# Replacing residues in a nanobody against the phosphohistidine phosphatase SixA

The target, SixA from Acidimicrobiia (possibly one domain of the protein): MRDMAVHLIRHADAGRRGSWRGPDGERPLVDAGLAQAQALAVEPALARVRRILSSPLVRCVQTVQPLADTLGIVVEPNPALAEGADIEQSWALLESLAGEEEAVLCSHGDVIPPLLERLAHRGIPVAGPDGNVAKGSVWTVEAAPDGRLTTARLGFAP

The starting nanobody, or binder: QVQLQESGGGLVQPGGSLRLSCAASGRTDGIIVLSWFRQAPGKEREFVAVASWSGTRTFYADSVQGRFTVSRDDAKNTVYLQMNSLKPEDTAVYYCAILRRVSASDTDLYWGQGTQVTVSA

Predicted starting complex, target first:
Amino acid sequence: MRDMAVHLIRHADAGRRGSWRGPDGERPLVDAGLAQAQALAVEPALARVRRILSSPLVRCVQTVQPLADTLGIVVEPNPALAEGADIEQSWALLESLAGEEEAVLCSHGDVIPPLLERLAHRGIPVAGPDGNVAKGSVWTVEAAPDGRLTTARLGFAP
Amino acid sequence: QVQLQESGGGLVQPGGSLRLSCAASGRTDGIIVLSWFRQAPGKEREFVAVASWSGTRTFYADSVQGRFTVSRDDAKNTVYLQMNSLKPEDTAVYYCAILRRVSASDTDLYWGQGTQVTVSA
Repeated sequence: MRDMAVHLIRHADAGRRGSWRGPDGERPLVDAGLAQAQALAVEPALARVRRILSSPLVRCVQTVQPLADTLGIVVEPNPALAEGADIEQSWALLESLAGEEEAVLCSHGDVIPPLLERLAHRGIPVAGPDGNVAKGSVWTVEAAPDGRLTTARLGFAP
Repeated sequence: QVQLQESGGGLVQPGGSLRLSCAASGRTDGIIVLSWFRQAPGKEREFVAVASWSGTRTFYADSVQGRFTVSRDDAKNTVYLQMNSLKPEDTAVYYCAILRRVSASDTDLYWGQGTQVTVSA
């Protein structure tokens, strides 16, 4: 039996909010962000992912869509990953996937860092740059088959 | 710090083939992927293909899947785009781009100058 991973991904570069004139939830990735999404699609560490869940906001879906296409799976929107989501719901989602299937959770700068902080507070080792969750970065959270969260680390930063 | 030079564009008939080259020079440490994009007149730049820098994984836009292939010559720091079964809608300026990690929190996207591909009946 092997540990199963849940990969926490902060959406890729979508530029400045002030540069977009439409609803914020429709603000797309910029060219650099699209390149980051493409890098995720060809990242070997993500090749065994079986589920991709994402904030319903366009920039998050776009971050993981190329990966989903490569793997032949769909992106599952989930409001627990939306910007401004109740962190308890985001945490419950992470726990529900732990030990089940290798999965991706794509979300925002107000969700991914608090999840990592909670892991650290619970004594789970979190290895990576202190206080820095870059756009497009992949934080790999491992769980034992019984669902117990064991480690977290920065796995890839496009 | 990274310079990219495309070559291999030109005029070709429908059904023909071209091979584009992208040579990278300068700071080539930290490269994550090399991508090909294209831009037709009056259109937005669109994704064509990407390869991991190791060359072991690739991904293609639906419009080119099965017709275009990316390959890499590590000895020359050069990536190729083999374009087969070309169609008039493939007419565009083709750009290579490299995504490179420049610090723990930053990546930069570097563009080549572009090479014109024209597919005319």

The site is largely a helical surface of the target, running from D31 to A47 and taking in P66, D69 and T70, together with the chain's end at F156, A157 and P158. Residues are numbered sequentially along each chain, not by an antibody scheme, and CDR1 to CDR3 are the binder's variable loops. Every structure and every effect on binding described here is computed, not measured. Each round makes a replacement in the reference, the best design so far, which at first is the starting nanobody.

1. What does L99F do in CDR3? It is predicted to be very harmful. The binder's L99 rests against target A35, Q36 and P158, bridging the helix and the chain's end, whereas the phenylalanine variant has no reliable placement on the target. A rigid ring may not fit the space that leucine fills.

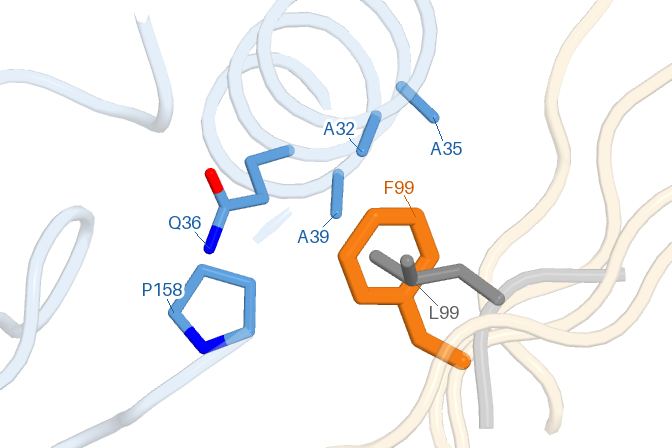
L99F near target A35, Q36 and P158, with the old side chain gray, the new one orange and target residues blue. In every panel, a dashed line is a polar contact in that particular model; the text counts only contacts that most of the models share.

2. How does S52V fare in CDR2? The modelled interface deteriorates sharply. The binder's S52 lies against target V42, but with valine the complex cannot be modelled with confidence. Although a greasy partner might seem to suit V42, this position may need a polar group, or may not accept branching so close to the backbone.

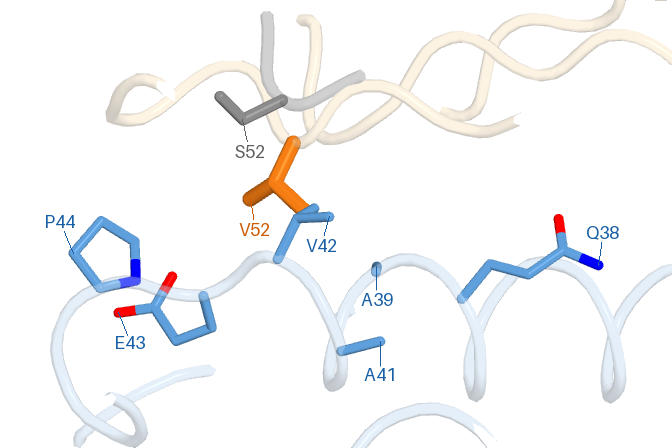
S52V laid onto the reference pose, near target A41, V42 and P44.

3. What comes of R101Y in CDR3? This replacement is predicted to be severely harmful. The binder's R101 lies along target A157 and hydrogen-bonds to the backbone of A157 and P158. With tyrosine, no dependable binding arrangement emerges, probably because it cannot reproduce the flexible reach and multiple hydrogen-bond donors of arginine.

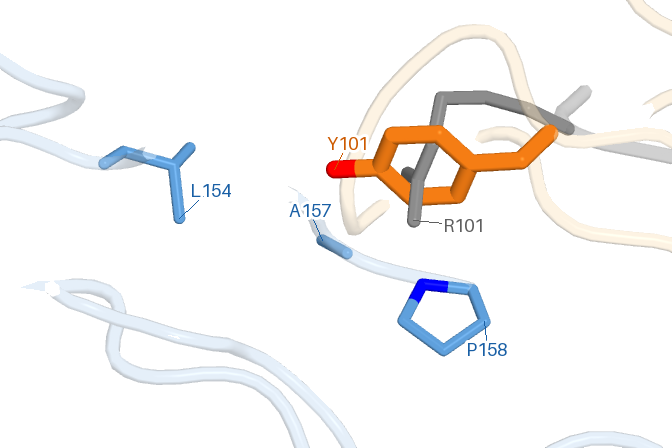
R101Y beside target L154, A157 and P158.

4. What is the effect of R57I in CDR2? The modelled interface deteriorates greatly. The binder's R57 hydrogen-bonds to the backbone of target A41 and V42 while leaning on V42 and P44. Isoleucine is shorter and its side chain cannot form such bonds, which may be why the variant's position on the target is uncertain.

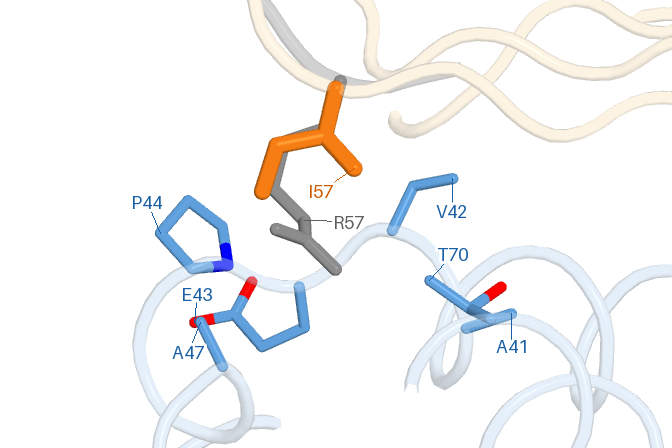
R57I with target A41, V42 and P44.

5. And R57L, at the same position? It too is predicted to be very harmful, leaving no trustworthy model of the complex. Leucine branches farther from the backbone than isoleucine, but likewise offers only hydrocarbon. The arginine's contact with target V42 and P44 seems to depend on more than a nonpolar surface.

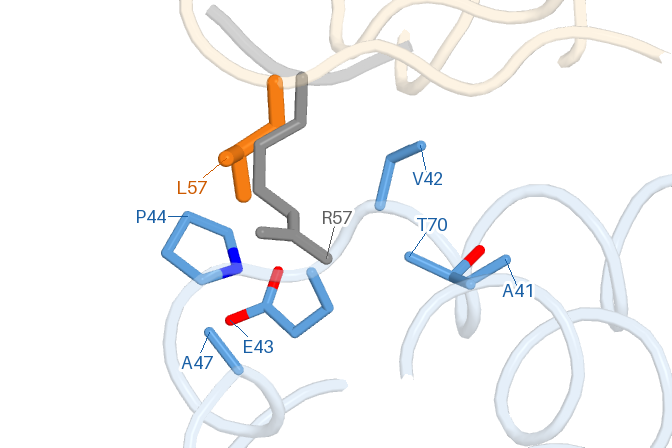
R57L with target A41, V42 and P44.

6. What happens with I31Y in CDR1? The modelled interface improves, and this design becomes the reference. Neither isoleucine nor tyrosine at binder position 31 touches the target consistently, and the binder's R57 even loses its hydrogen bond to the backbone of target A41. The contacts do not explain the gain, though an indirect effect on the loop's shape is possible.

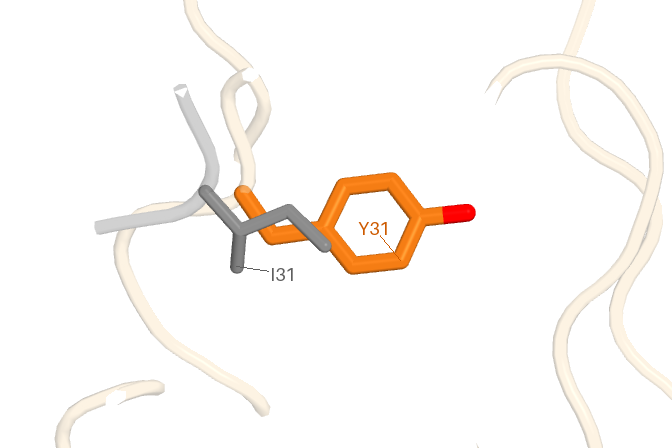
I31Y, with no target residue close enough to be drawn.

7. How does V33A play out in CDR1? It is predicted to be harmful, so the reference keeps its valine. Binder residue 33 meets target A39 both before and after the replacement. Alanine has two fewer methyl groups, and presumably covers this small nonpolar patch less fully.

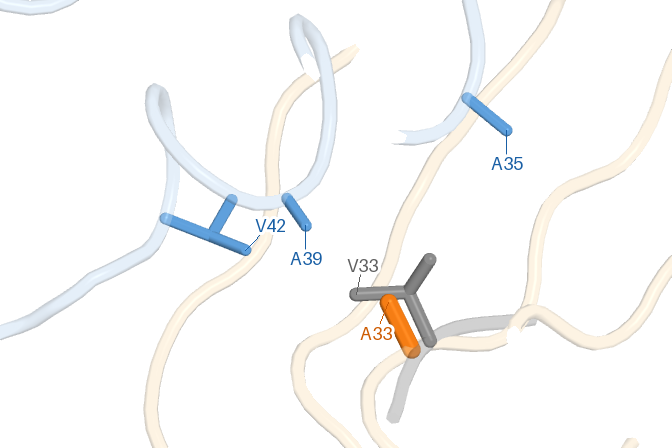
V33A facing target A35, A39 and V42.

8. What follows from L99G in CDR3? A steep deterioration of the modelled interface follows, with no settled placement for the binder. Glycine removes the side chain that touches target A35, Q36 and P158, likely leaving a gap and loosening the loop. Together with L99F, this suggests that the position tolerates neither extra bulk nor empty space.

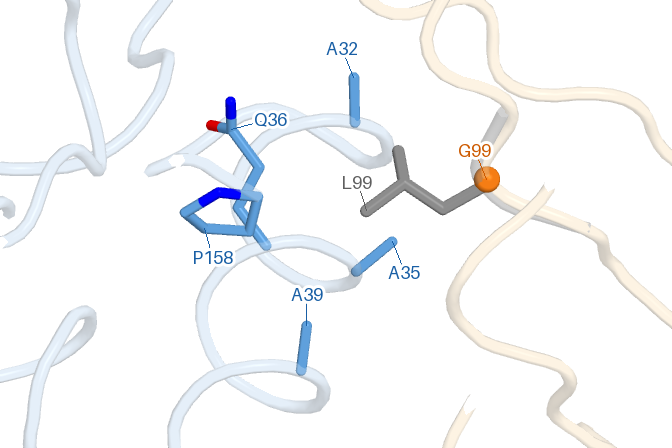
L99G laid onto the reference pose, near target A35, Q36 and P158.

9. What does R57K bring to CDR2? It is predicted to be strongly harmful, despite keeping the positive charge. Lysine still touches target V42, but the arginine's hydrogen bond to the V42 backbone and its contact with P44 are gone. The broad, flat guanidinium tip of arginine appears to supply something that charge alone does not.

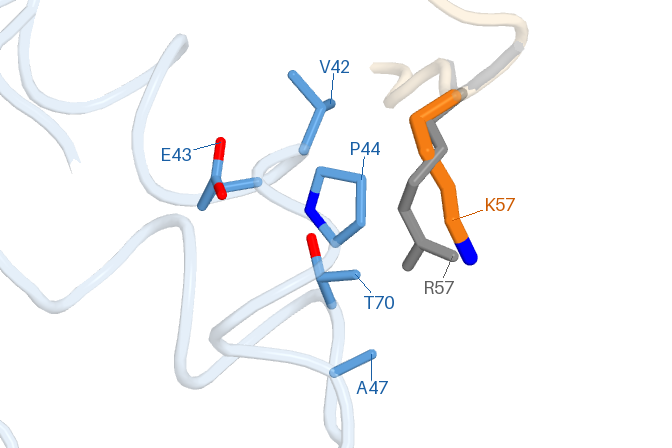
R57K near target V42, E43 and P44.

10. How does T58I, next door in CDR2, turn out? The modelled interface deteriorates by a wide margin. The binder's T58 only grazes target V42, and isoleucine makes no lasting contact, while the binder's R57 regains its hydrogen bond to the backbone of target A41. These small changes do not account for so large a loss. They do show that an added hydrogen bond need not mean a better design.

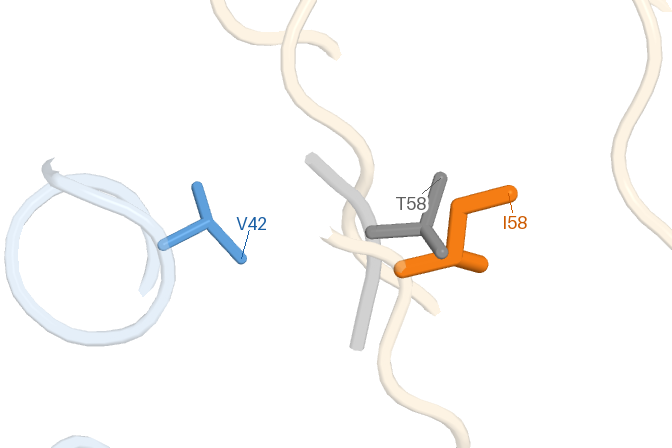
T58I beside target V42.

11. What is the result of L109H in CDR3? The replacement is predicted to be highly harmful. The binder's L109 sits against target D31, A32 and A35, and the histidine variant cannot be positioned reliably. A flat, polar ring is probably a poor match for the two alanines, even with an aspartate nearby.

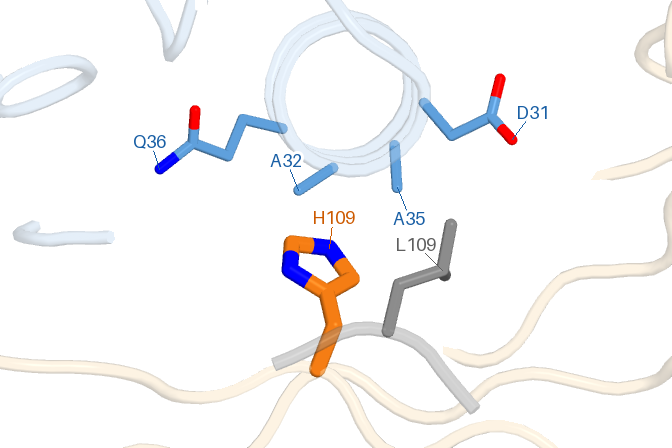
L109H against target D31, A32 and A35.

12. What about L109V? Here too the modelled interface deteriorates drastically, and the way the two proteins meet becomes uncertain. Valine keeps the nonpolar character of leucine but is a carbon shorter and branches earlier. Spanning target D31, A32 and A35 seems to take the right shape as well as the right chemistry.

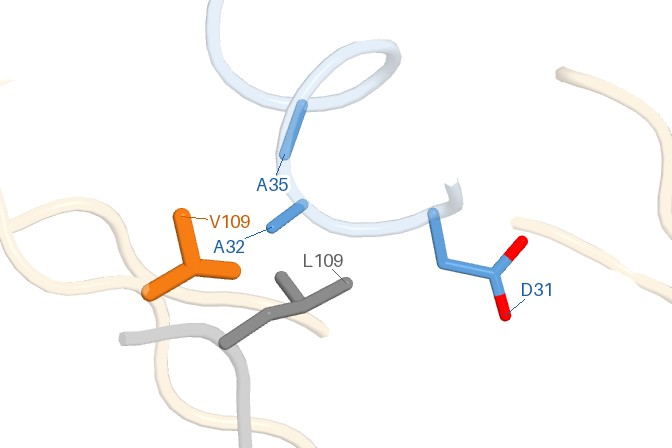
L109V against target D31, A32 and A35.

13. Where does R57H in CDR2 lead? It is predicted to be very harmful, and yields no credible model of the complex. Histidine can donate a hydrogen bond, but it is much shorter than arginine and mostly uncharged at neutral pH. It plausibly cannot both reach the backbone of target V42 and lie against P44.

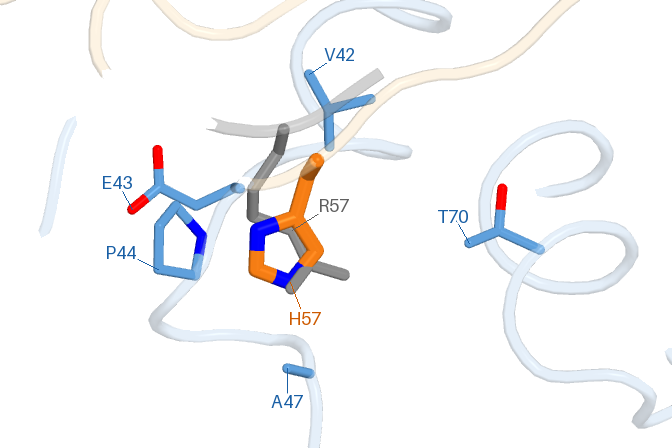
R57H near target V42, E43 and P44.

14. How does L99M perform in CDR3? The modelled interface deteriorates heavily, with no well-defined bound arrangement. Methionine is nonpolar and close to leucine in volume, but unbranched and more flexible. With phenylalanine and glycine faring similarly, the likely requirement between target A35, Q36 and P158 is leucine's particular forked shape.

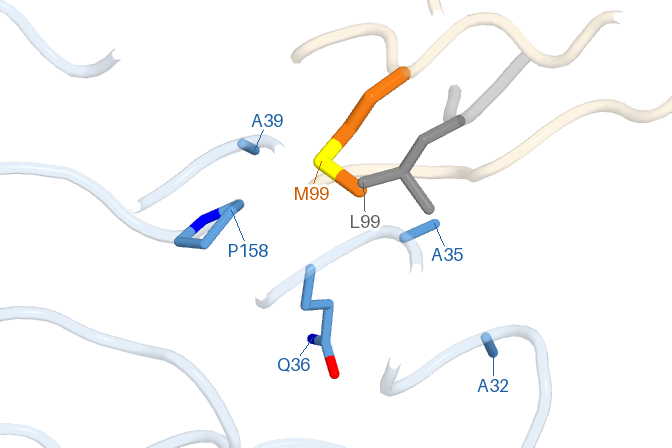
L99M among target A35, Q36 and P158.

15. What does L109W change in CDR3? It is predicted to be severely harmful, and the binder again lacks a dependable position. Tryptophan's double ring may be too large for the spot that leucine occupies against target D31, A32 and A35. Polar, smaller and larger substitutes all point to a close steric fit here.

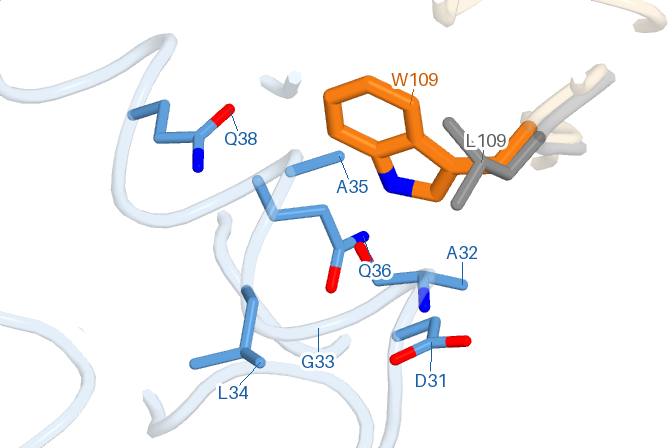
L109W laid onto the reference pose, near target D31, A32 and A35.

16. How does R57I behave in a reference that carries Y31? The modelled interface deteriorates greatly, as in round 4, and the complex cannot be placed with any assurance. The binder's R57 now hydrogen-bonds only to the backbone of target V42, while still touching V42 and P44. Even without the bond to A41, arginine appears to do a job that isoleucine cannot.

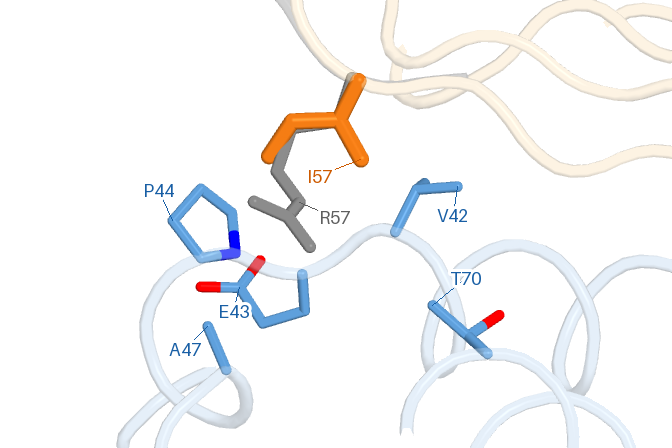
R57I near target V42, E43 and P44.

17. What is the outcome of I32L in CDR1? It is predicted to be very harmful. The binder's I32 touches target P158, but leucine holds no steady contact and the whole binder shifts. Binder F37 now meets target L34 and A35, and binder R45 meets D31. Meanwhile binder S35 loses its hydrogen bond to Q38, L99 its contact with A35, and R101 its bond to the A157 backbone. Moving a single branch seems enough to unseat the binder, and the new framework contacts do not compensate.

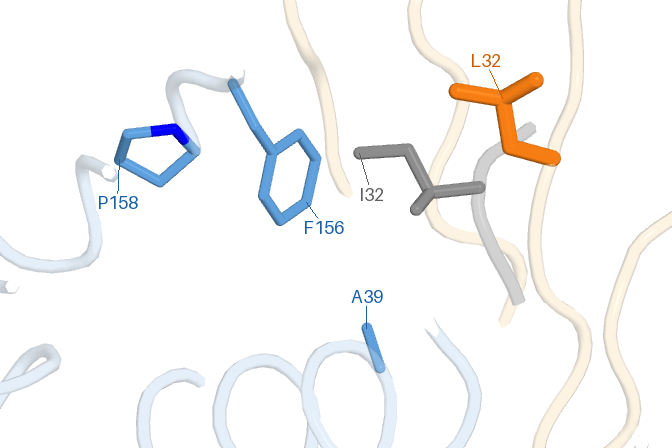
I32L near target A39, F156 and P158.

18. What does S52N do in CDR2? It is predicted to be helpful, and the variant becomes the reference. The binder's S52 only brushes target V42 by this stage, whereas asparagine lies against it and hydrogen-bonds to its backbone. The longer side chain and its amide probably supply both reach and a polar partner, which would also fit the result with valine in round 2.

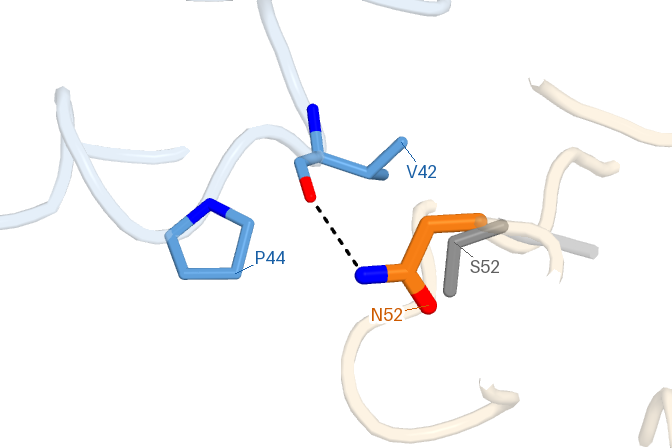
S52N beside target V42 and P44.

The best design overall carries I31Y+S52N. Its modelled interface improves greatly on that of the starting nanobody, although the prediction is only moderately confident.

Its sequence: QVQLQESGGGLVQPGGSLRLSCAASGRTDGYIVLSWFRQAPGKEREFVAVANWSGTRTFYADSVQGRFTVSRDDAKNTVYLQMNSLKPEDTAVYYCAILRRVSASDTDLYWGQGTQVTVSA

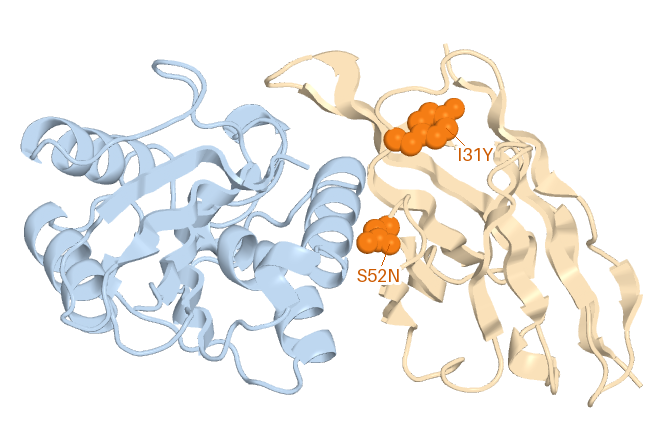
The whole final complex, with the target pale blue, the binder pale orange and the side chains that differ from the start as orange spheres.

So what does this target want from a binder? Along its alanine-rich helix, the predictions favor closely fitted aliphatic side chains: binder L109 against target D31, A32 and A35, L99 against A35, Q36 and P158, and V33 against A39. Binder I32 extends this nonpolar surface to target F156 and P158.

At the edges, the predictions favor polar groups that can reach the target's backbone, with binder N52 bonding to V42 and R101 to A157. Arginine is also preferred at binder position 57, although in the final model it rests on target V42 and P44 without a hydrogen bond. Y31 and T58 are favored for reasons the contacts leave open. Other binder residues contribute but were never varied: S35, F47 and V50 at target Q38, F59 at D69 and T70, T107 at P158, and W111 at D31.

The predictions argue against resizing or reshaping the two CDR3 leucines, shrinking V33, replacing either arginine, or putting valine at 52 or isoleucine at 58. Even swaps that look conservative, such as I32L, R57K and L99M, carry a large predicted cost on this surface.